# Designing a minibinder for a Bacillota flavodoxin domain

A phenylalanine presents its aromatic ring from a loop of the target, a flavodoxin domain-containing protein from Bacillota. It shares the binding site with a helix that mixes nonpolar and charged side chains.

Target sequence: MVIVYKSNSGYTKEYAKLLSDALDVPAYSIDYLPEVHKGKDILFLGWVFAGSVVGYKKAAKLCNVRCVCAVGMGPPMSELVPGFRAKMSIPAGVEVFYLQGGFDINKLKGPMKLIMKIKVKEIAGRFAGKTDLSPEEQATLNMTSVGDSCVSLENLAPVIDWYKKN

Starting binder, 84 residues in four helices and their loops: SKEEDRAALAELKSLQDQLQVVVEENFGVFGGEDAEDGEDTEEEVAAKFDPAVVRRIRRLVRQILDVMFSNPVARRVALRLYDF

Backbone model:
């Protein structure tokens, strides 16, 4: 089994590297996956966007996905994994984990960077001159801020345990 | 009301799905490491895309924010379940 990942801002790649080192299993970007690994069993890591795990559908077409690690910026919530399964029709036999990564707009690339630049500018404009933000308004403003990385080997413990038992 | 909340959540989901389609349709155009890392302005980033794509993304982002600003339930979902 090999590790395959899809990363944008680098947090998913960091998790893939930590996992690769911990399991002594090679990790590949799905965008540069060697032909010899197509059709094989994989552990897939992808980043969360709009409730989807980016790259999963491509990975499922190319390989036999045994496990999905969804990497997102927010803290774990019990609704996240069932949500990913439902939105992407992930089969019940595929194990799904959520891993908290981080957010740094300066590390984003491609259309995601454009989306976030537009979002930040629009939010800033809507709050311009406003005082006494509600907690929910403050939370909206805070989503535009760079957060600390939460990438850690400790967050991977359930994934490592799953791998060693399967 | 509960019906207003359901309508707002459905609209949020529809808009986010449309934005995801636009991302997927344009992801390969910017594949790999073509864009530079850094503190580019929105205008500098936008200049790298087809203007029609930029207009569609801007419209979708504005519509998503309109839903979030008008409905607290949709806002909570957007902040917790659909990060970015």

Every structure here is computed, and every binding outcome is inferred from those models rather than measured. Each trial makes one mutation in the binder and compares the variant with the baseline, the best design so far.

## The long loop and the binder's C-terminal half

Problem: What does aspartate in place of Ala35 do in the binder's long loop?

Solution: It is predicted to be tolerated, and the baseline stays. Neither side chain keeps a lasting contact with the target.

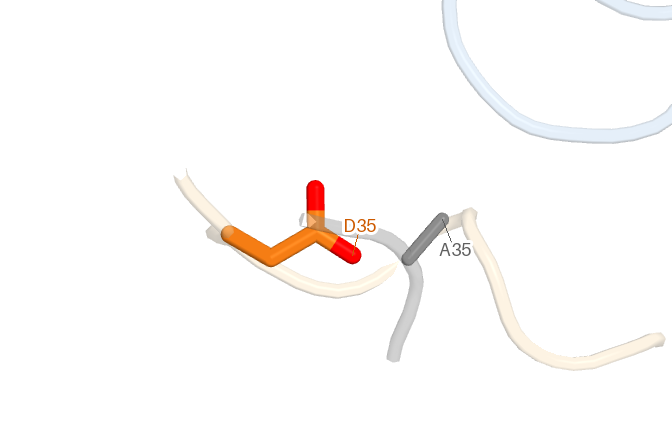
Aspartate (orange) in place of Ala35 (gray, old binder overlaid on the new pose), with no target residue (otherwise blue) near enough to draw. In every panel, a dashed line is a polar contact in that particular model; the text goes by what most predictions agree on, which may be fewer bonds.

Problem: How does tyrosine in place of Leu65 fare in helix 3?

Solution: Predicted binding is about the same, so leucine stays. Both residues lie against target Glu122, Ile123 and Arg126. The ring also reaches target Lys119, without evident benefit.

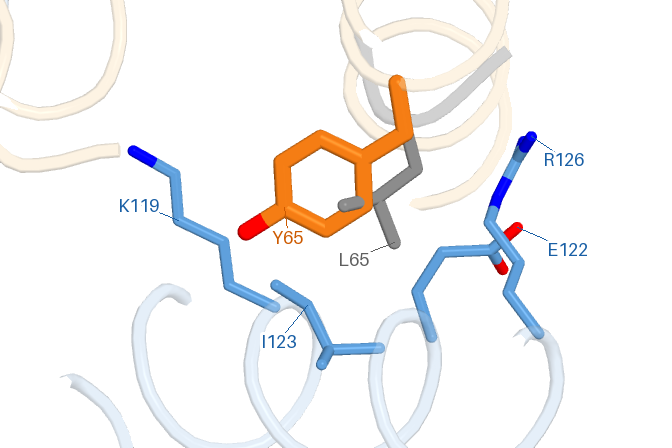
Tyrosine in place of Leu65, with target Lys119, Glu122, Ile123 and Arg126.

Problem: What follows from valine in place of Arg80 in helix 4?

Solution: Expected affinity hardly moves, and arginine remains. Valine keeps the contact with target Met77 and adds target Leu80, suggesting that this patch needs no positive charge.

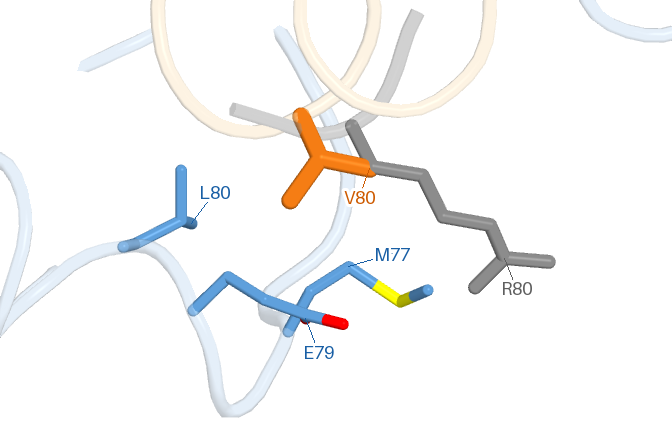
Valine in place of Arg80, with target Met77, Glu79 and Leu80.

Problem: Does tryptophan in place of Phe84, the binder's last residue, matter?

Solution: The mutation is predicted to be neutral and is not kept. Phenylalanine touches target Met112 and Met116, and its backbone hydrogen-bonds to target Lys119. Tryptophan rests against target Met73, Met116 and Lys119, apparently an even trade.

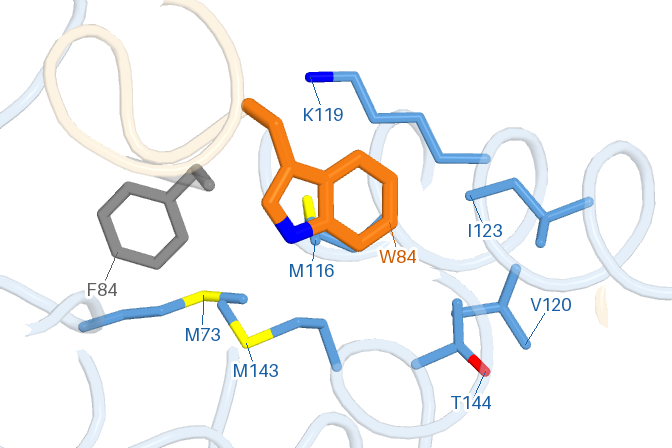
Tryptophan in place of Phe84 (old binder overlaid), with target residues including Met73, Met116 and Lys119.

## Helix 1, helix 3 and flanking loops

Problem: What happens with glutamate in place of Phe27, just past helix 1?

Solution: This variant is a better predicted binder and becomes the baseline. Phenylalanine leans on target Lys6, whereas glutamate forms a salt bridge with it. Pairing opposite charges plausibly outweighs repulsion from nearby target Asp31.

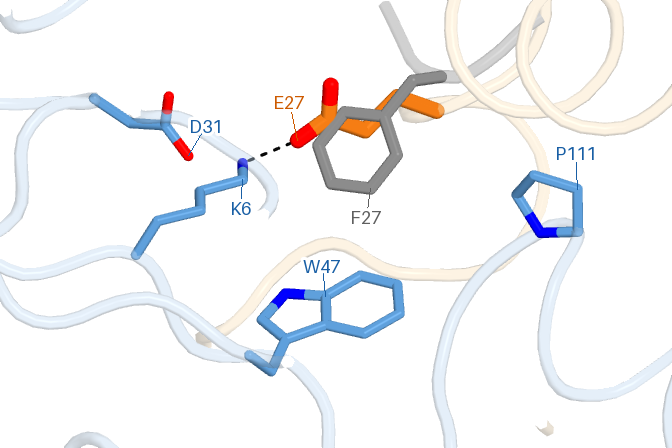
Glutamate in place of Phe27, with target Lys6, Asp31, Trp47 and Pro111.

Problem: How does helix 3 respond to leucine in place of Arg58?

Solution: The mutation is predicted to weaken binding greatly, so arginine stays. Leucine keeps the contact with target Ile118 and adds target Ile115, which does not explain the drop. Losses in helix 1 may contribute: binder Leu19 leaves target Ile115, and binder Gln20 leaves target Phe49.

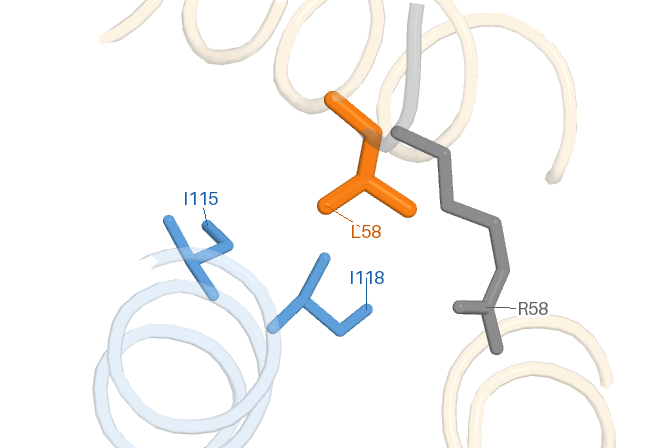
Leucine in place of Arg58, with target Ile115 and Ile118.

Problem: What is the effect of tyrosine in place of Val23 in helix 1?

Solution: The variant is predicted to bind about as well, leaving the baseline unchanged. Tyrosine retains valine's partners, target Phe49 and Pro111, and extends to target Trp47 and Met112. There seems to be room for a ring but little reward.

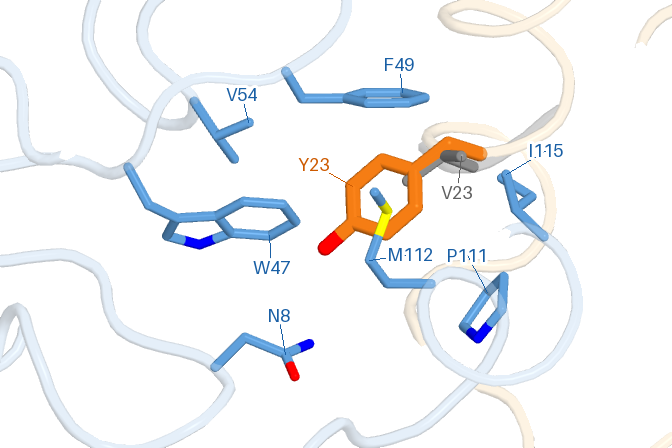
Tyrosine in place of Val23, with target residues including Trp47, Phe49, Pro111 and Met112.

Problem: What does asparagine in place of Asp83 do in the binder's tail?

Solution: It is predicted to be tolerated but is not carried forward. Aspartate touches target Ala50 and hydrogen-bonds to the target backbone at Ala50 and Gly51. The neutral amide lies against target Met73 instead, so those bonds appear dispensable.

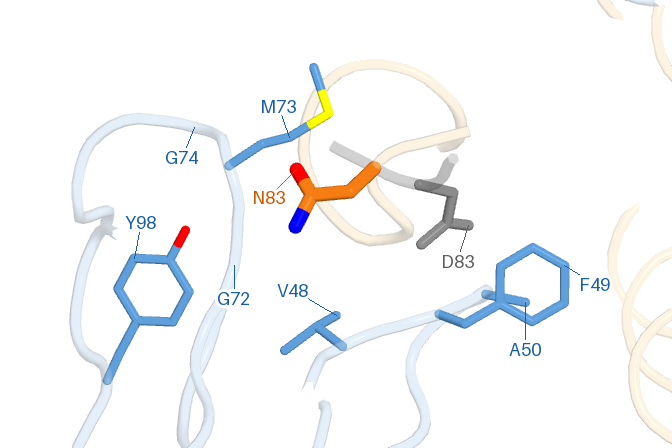
Asparagine in place of Asp83, with target residues including Ala50 and Met73.

Problem: How does tryptophan in place of Val61 fare in helix 3?

Solution: It is expected to reduce affinity, and valine stays. Valine sits against target Ile118 and Lys119. Tryptophan adds target Ile115 and Glu122, with a hydrogen bond to the Ile115 backbone. Its bulk may disturb neighbouring packing, since binder Val23 loses target Pro111.

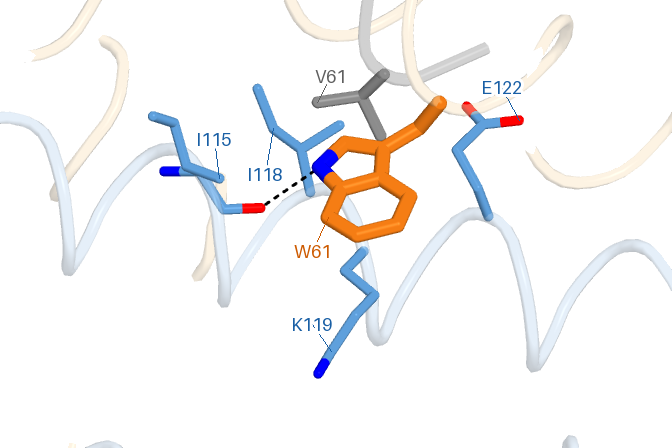
Tryptophan in place of Val61, with target Ile115, Ile118, Lys119 and Glu122.

## Around target Phe49

Problem: What comes of leucine in place of Gln20 in helix 1?

Solution: Leucine is predicted to strengthen binding and joins Glu27 in the baseline. Glutamine rests on target Phe49, while leucine only grazes target Phe49, Ser52 and Val54, so direct contacts explain little. The benefit may lie elsewhere, as binder Leu81 now meets target Ala50 and binder Asp83 meets target Phe49.

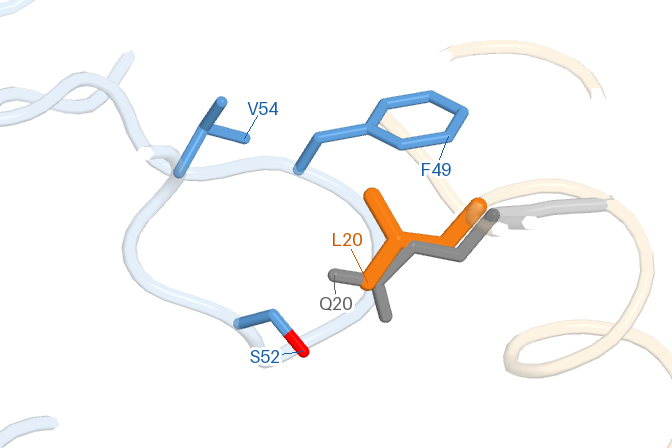
Leucine in place of Gln20, with target Phe49, Ser52 and Val54.

Problem: One helical turn away, what does methionine in place of Gln16 do?

Solution: It is expected to enhance affinity and enters the baseline. Glutamine touches target Ala50, whereas methionine reaches both Ala50 and Phe49. A flexible, nonpolar side chain probably suits the aromatic ring better than an amide does.

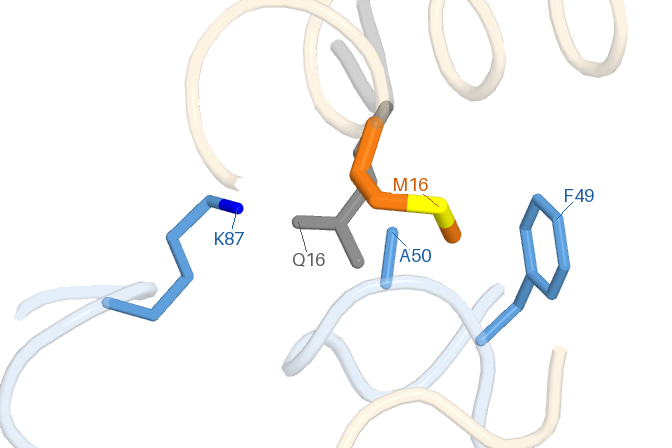
Methionine in place of Gln16, with target Phe49, Ala50 and Lys87.

## The target's lysine-rich stretch and Met73 loop

Problem: What happens with asparagine in place of Val54 in binder helix 3?

Solution: The result is a poorer predicted binder, so valine remains. Either residue merely brushes target Leu114, leaving the cause unclear. Asparagine may support the helix less well, and binder Met16 also loses target Phe49.

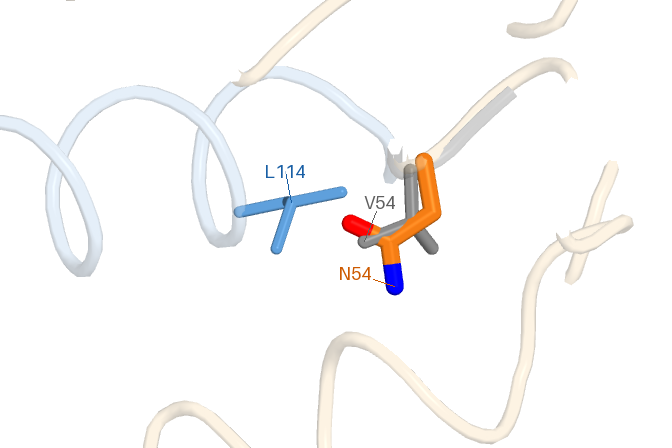
Asparagine in place of binder Val54, with target Leu114.

Problem: Does tryptophan in place of Asp37 matter in the long loop?

Solution: Predicted binding holds level, and the baseline stands. Aspartate touches target Lys107 and forms a salt bridge with target Lys109. Tryptophan lies along target Lys109, Gly110 and Lys113, perhaps making up in packing for the lost charge pair.

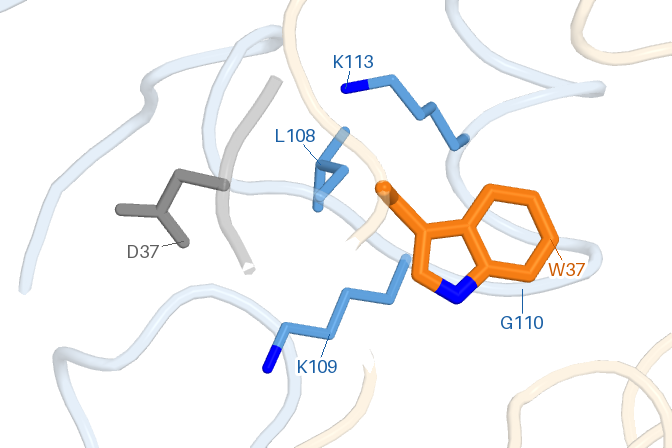
Tryptophan in place of Asp37 (old binder overlaid), with target Leu108, Lys109, Gly110 and Lys113.

Problem: What follows from aspartate in place of Tyr82 in helix 4?

Solution: The mutation is predicted to be damaging and is dropped. Tyrosine covers target Ala50 and Gly51, with a hydrogen bond between its backbone and that of Ala50. Aspartate shifts to target Gly72 and Met73, hydrogen-bonding to target Tyr98 and the backbone of target Met73 and Gly74. These bonds may not repay losing the ring and stripping water from a charge.

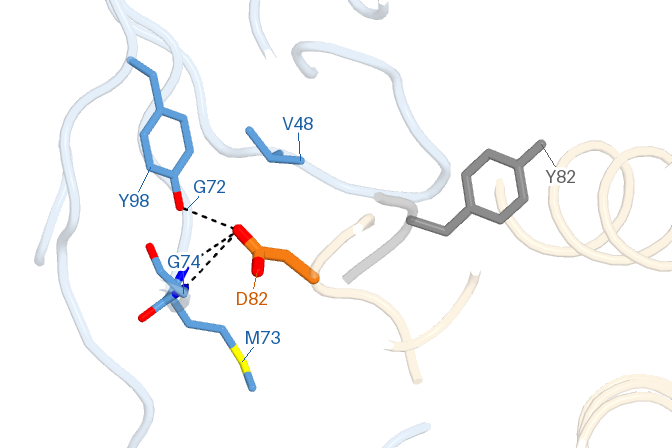
Aspartate in place of Tyr82 (old binder overlaid), with target Val48, Gly72, Met73, Gly74 and Tyr98.

Problem: How does lysine in place of Leu65 fare in helix 3?

Solution: This variant is predicted to bind worse, so leucine stays. Leucine here contacts target Lys119, Glu122 and Ile123. Lysine loses the first and gains a salt bridge with Glu122, but brings its charge close to target Arg126. Since uncharged tyrosine is tolerated, repulsion is a plausible cause.

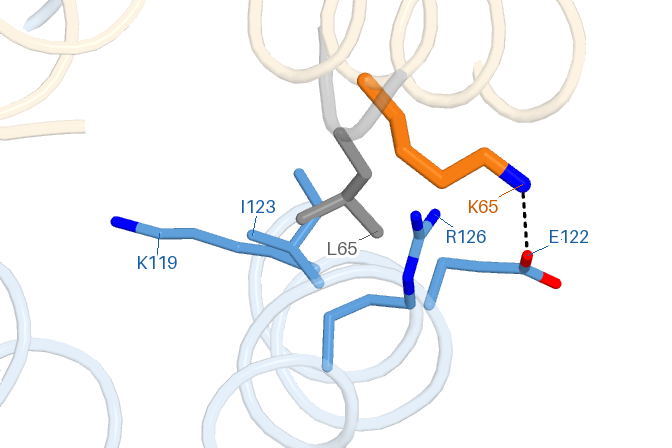
Lysine in place of Leu65, with target Lys119, Glu122, Ile123 and Arg126.

Problem: What does phenylalanine in place of Asp83 do in the tail?

Solution: Expected affinity is much the same, and aspartate remains. In this baseline it touches target Val48 and Met73 and hydrogen-bonds to the latter's backbone. Phenylalanine trades that bond for added contact with target Gly72, Gly74, Leu80 and Tyr98. As with asparagine, the tail seems to adapt.

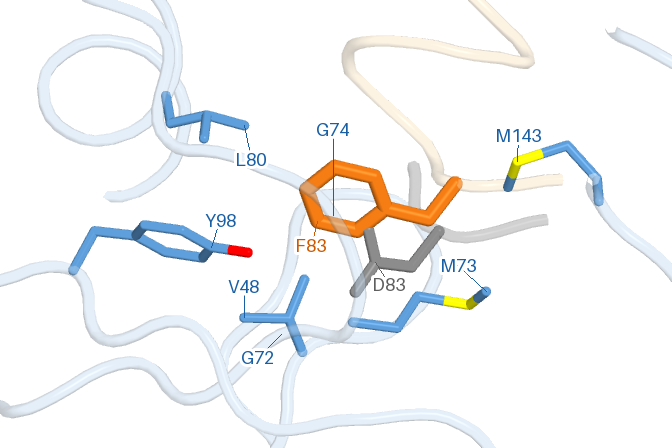
Phenylalanine in place of Asp83, with target residues including Val48, Met73, Leu80 and Tyr98.

## The whole interface

The best design carries methionine in place of Gln16, leucine in place of Gln20 and glutamate in place of Phe27. It is a far better predicted binder than the start.

Final sequence: SKEEDRAALAELKSLMDQLLVVVEENEGVFGGEDAEDGEDTEEEVAAKFDPAVVRRIRRLVRQILDVMFSNPVARRVALRLYDF

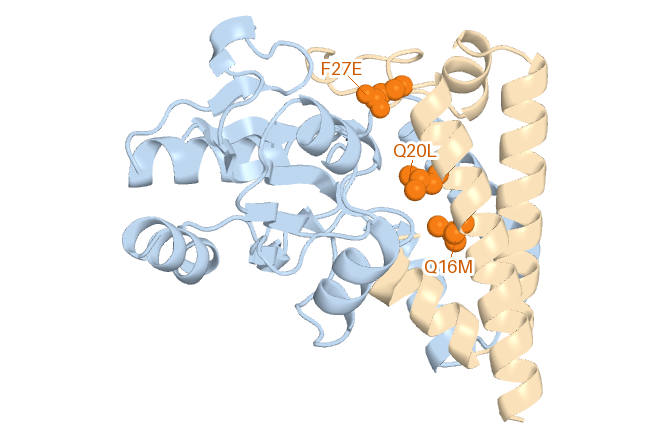
The final complex, with the target pale blue, the binder pale orange and side chains that differ from the start as orange spheres.

The predictions favor nonpolar side chains at binder positions 16 and 20, near target Phe49 and Ala50, and an acidic one at 27, opposite target Lys6. In helix 3 they favor keeping Val54 and especially Arg58, with a compact residue at 61 and an uncharged one at 65. Binder Tyr82 is preferred to aspartate beside target Ala50. Salt bridges from binder Glu42, Arg62 and Asp66 to target Lys121, Glu122 and Arg126 also line the modelled interface, though no trial tests them.

Binder positions 23, 35, 37, 80, 83 and 84 accept the mutations tried without predicted gain, so extra contact alone is a poor guide. The models disfavor asparagine at 54, tryptophan at 61, lysine at 65, aspartate at 82 and, most of all, leucine at 58.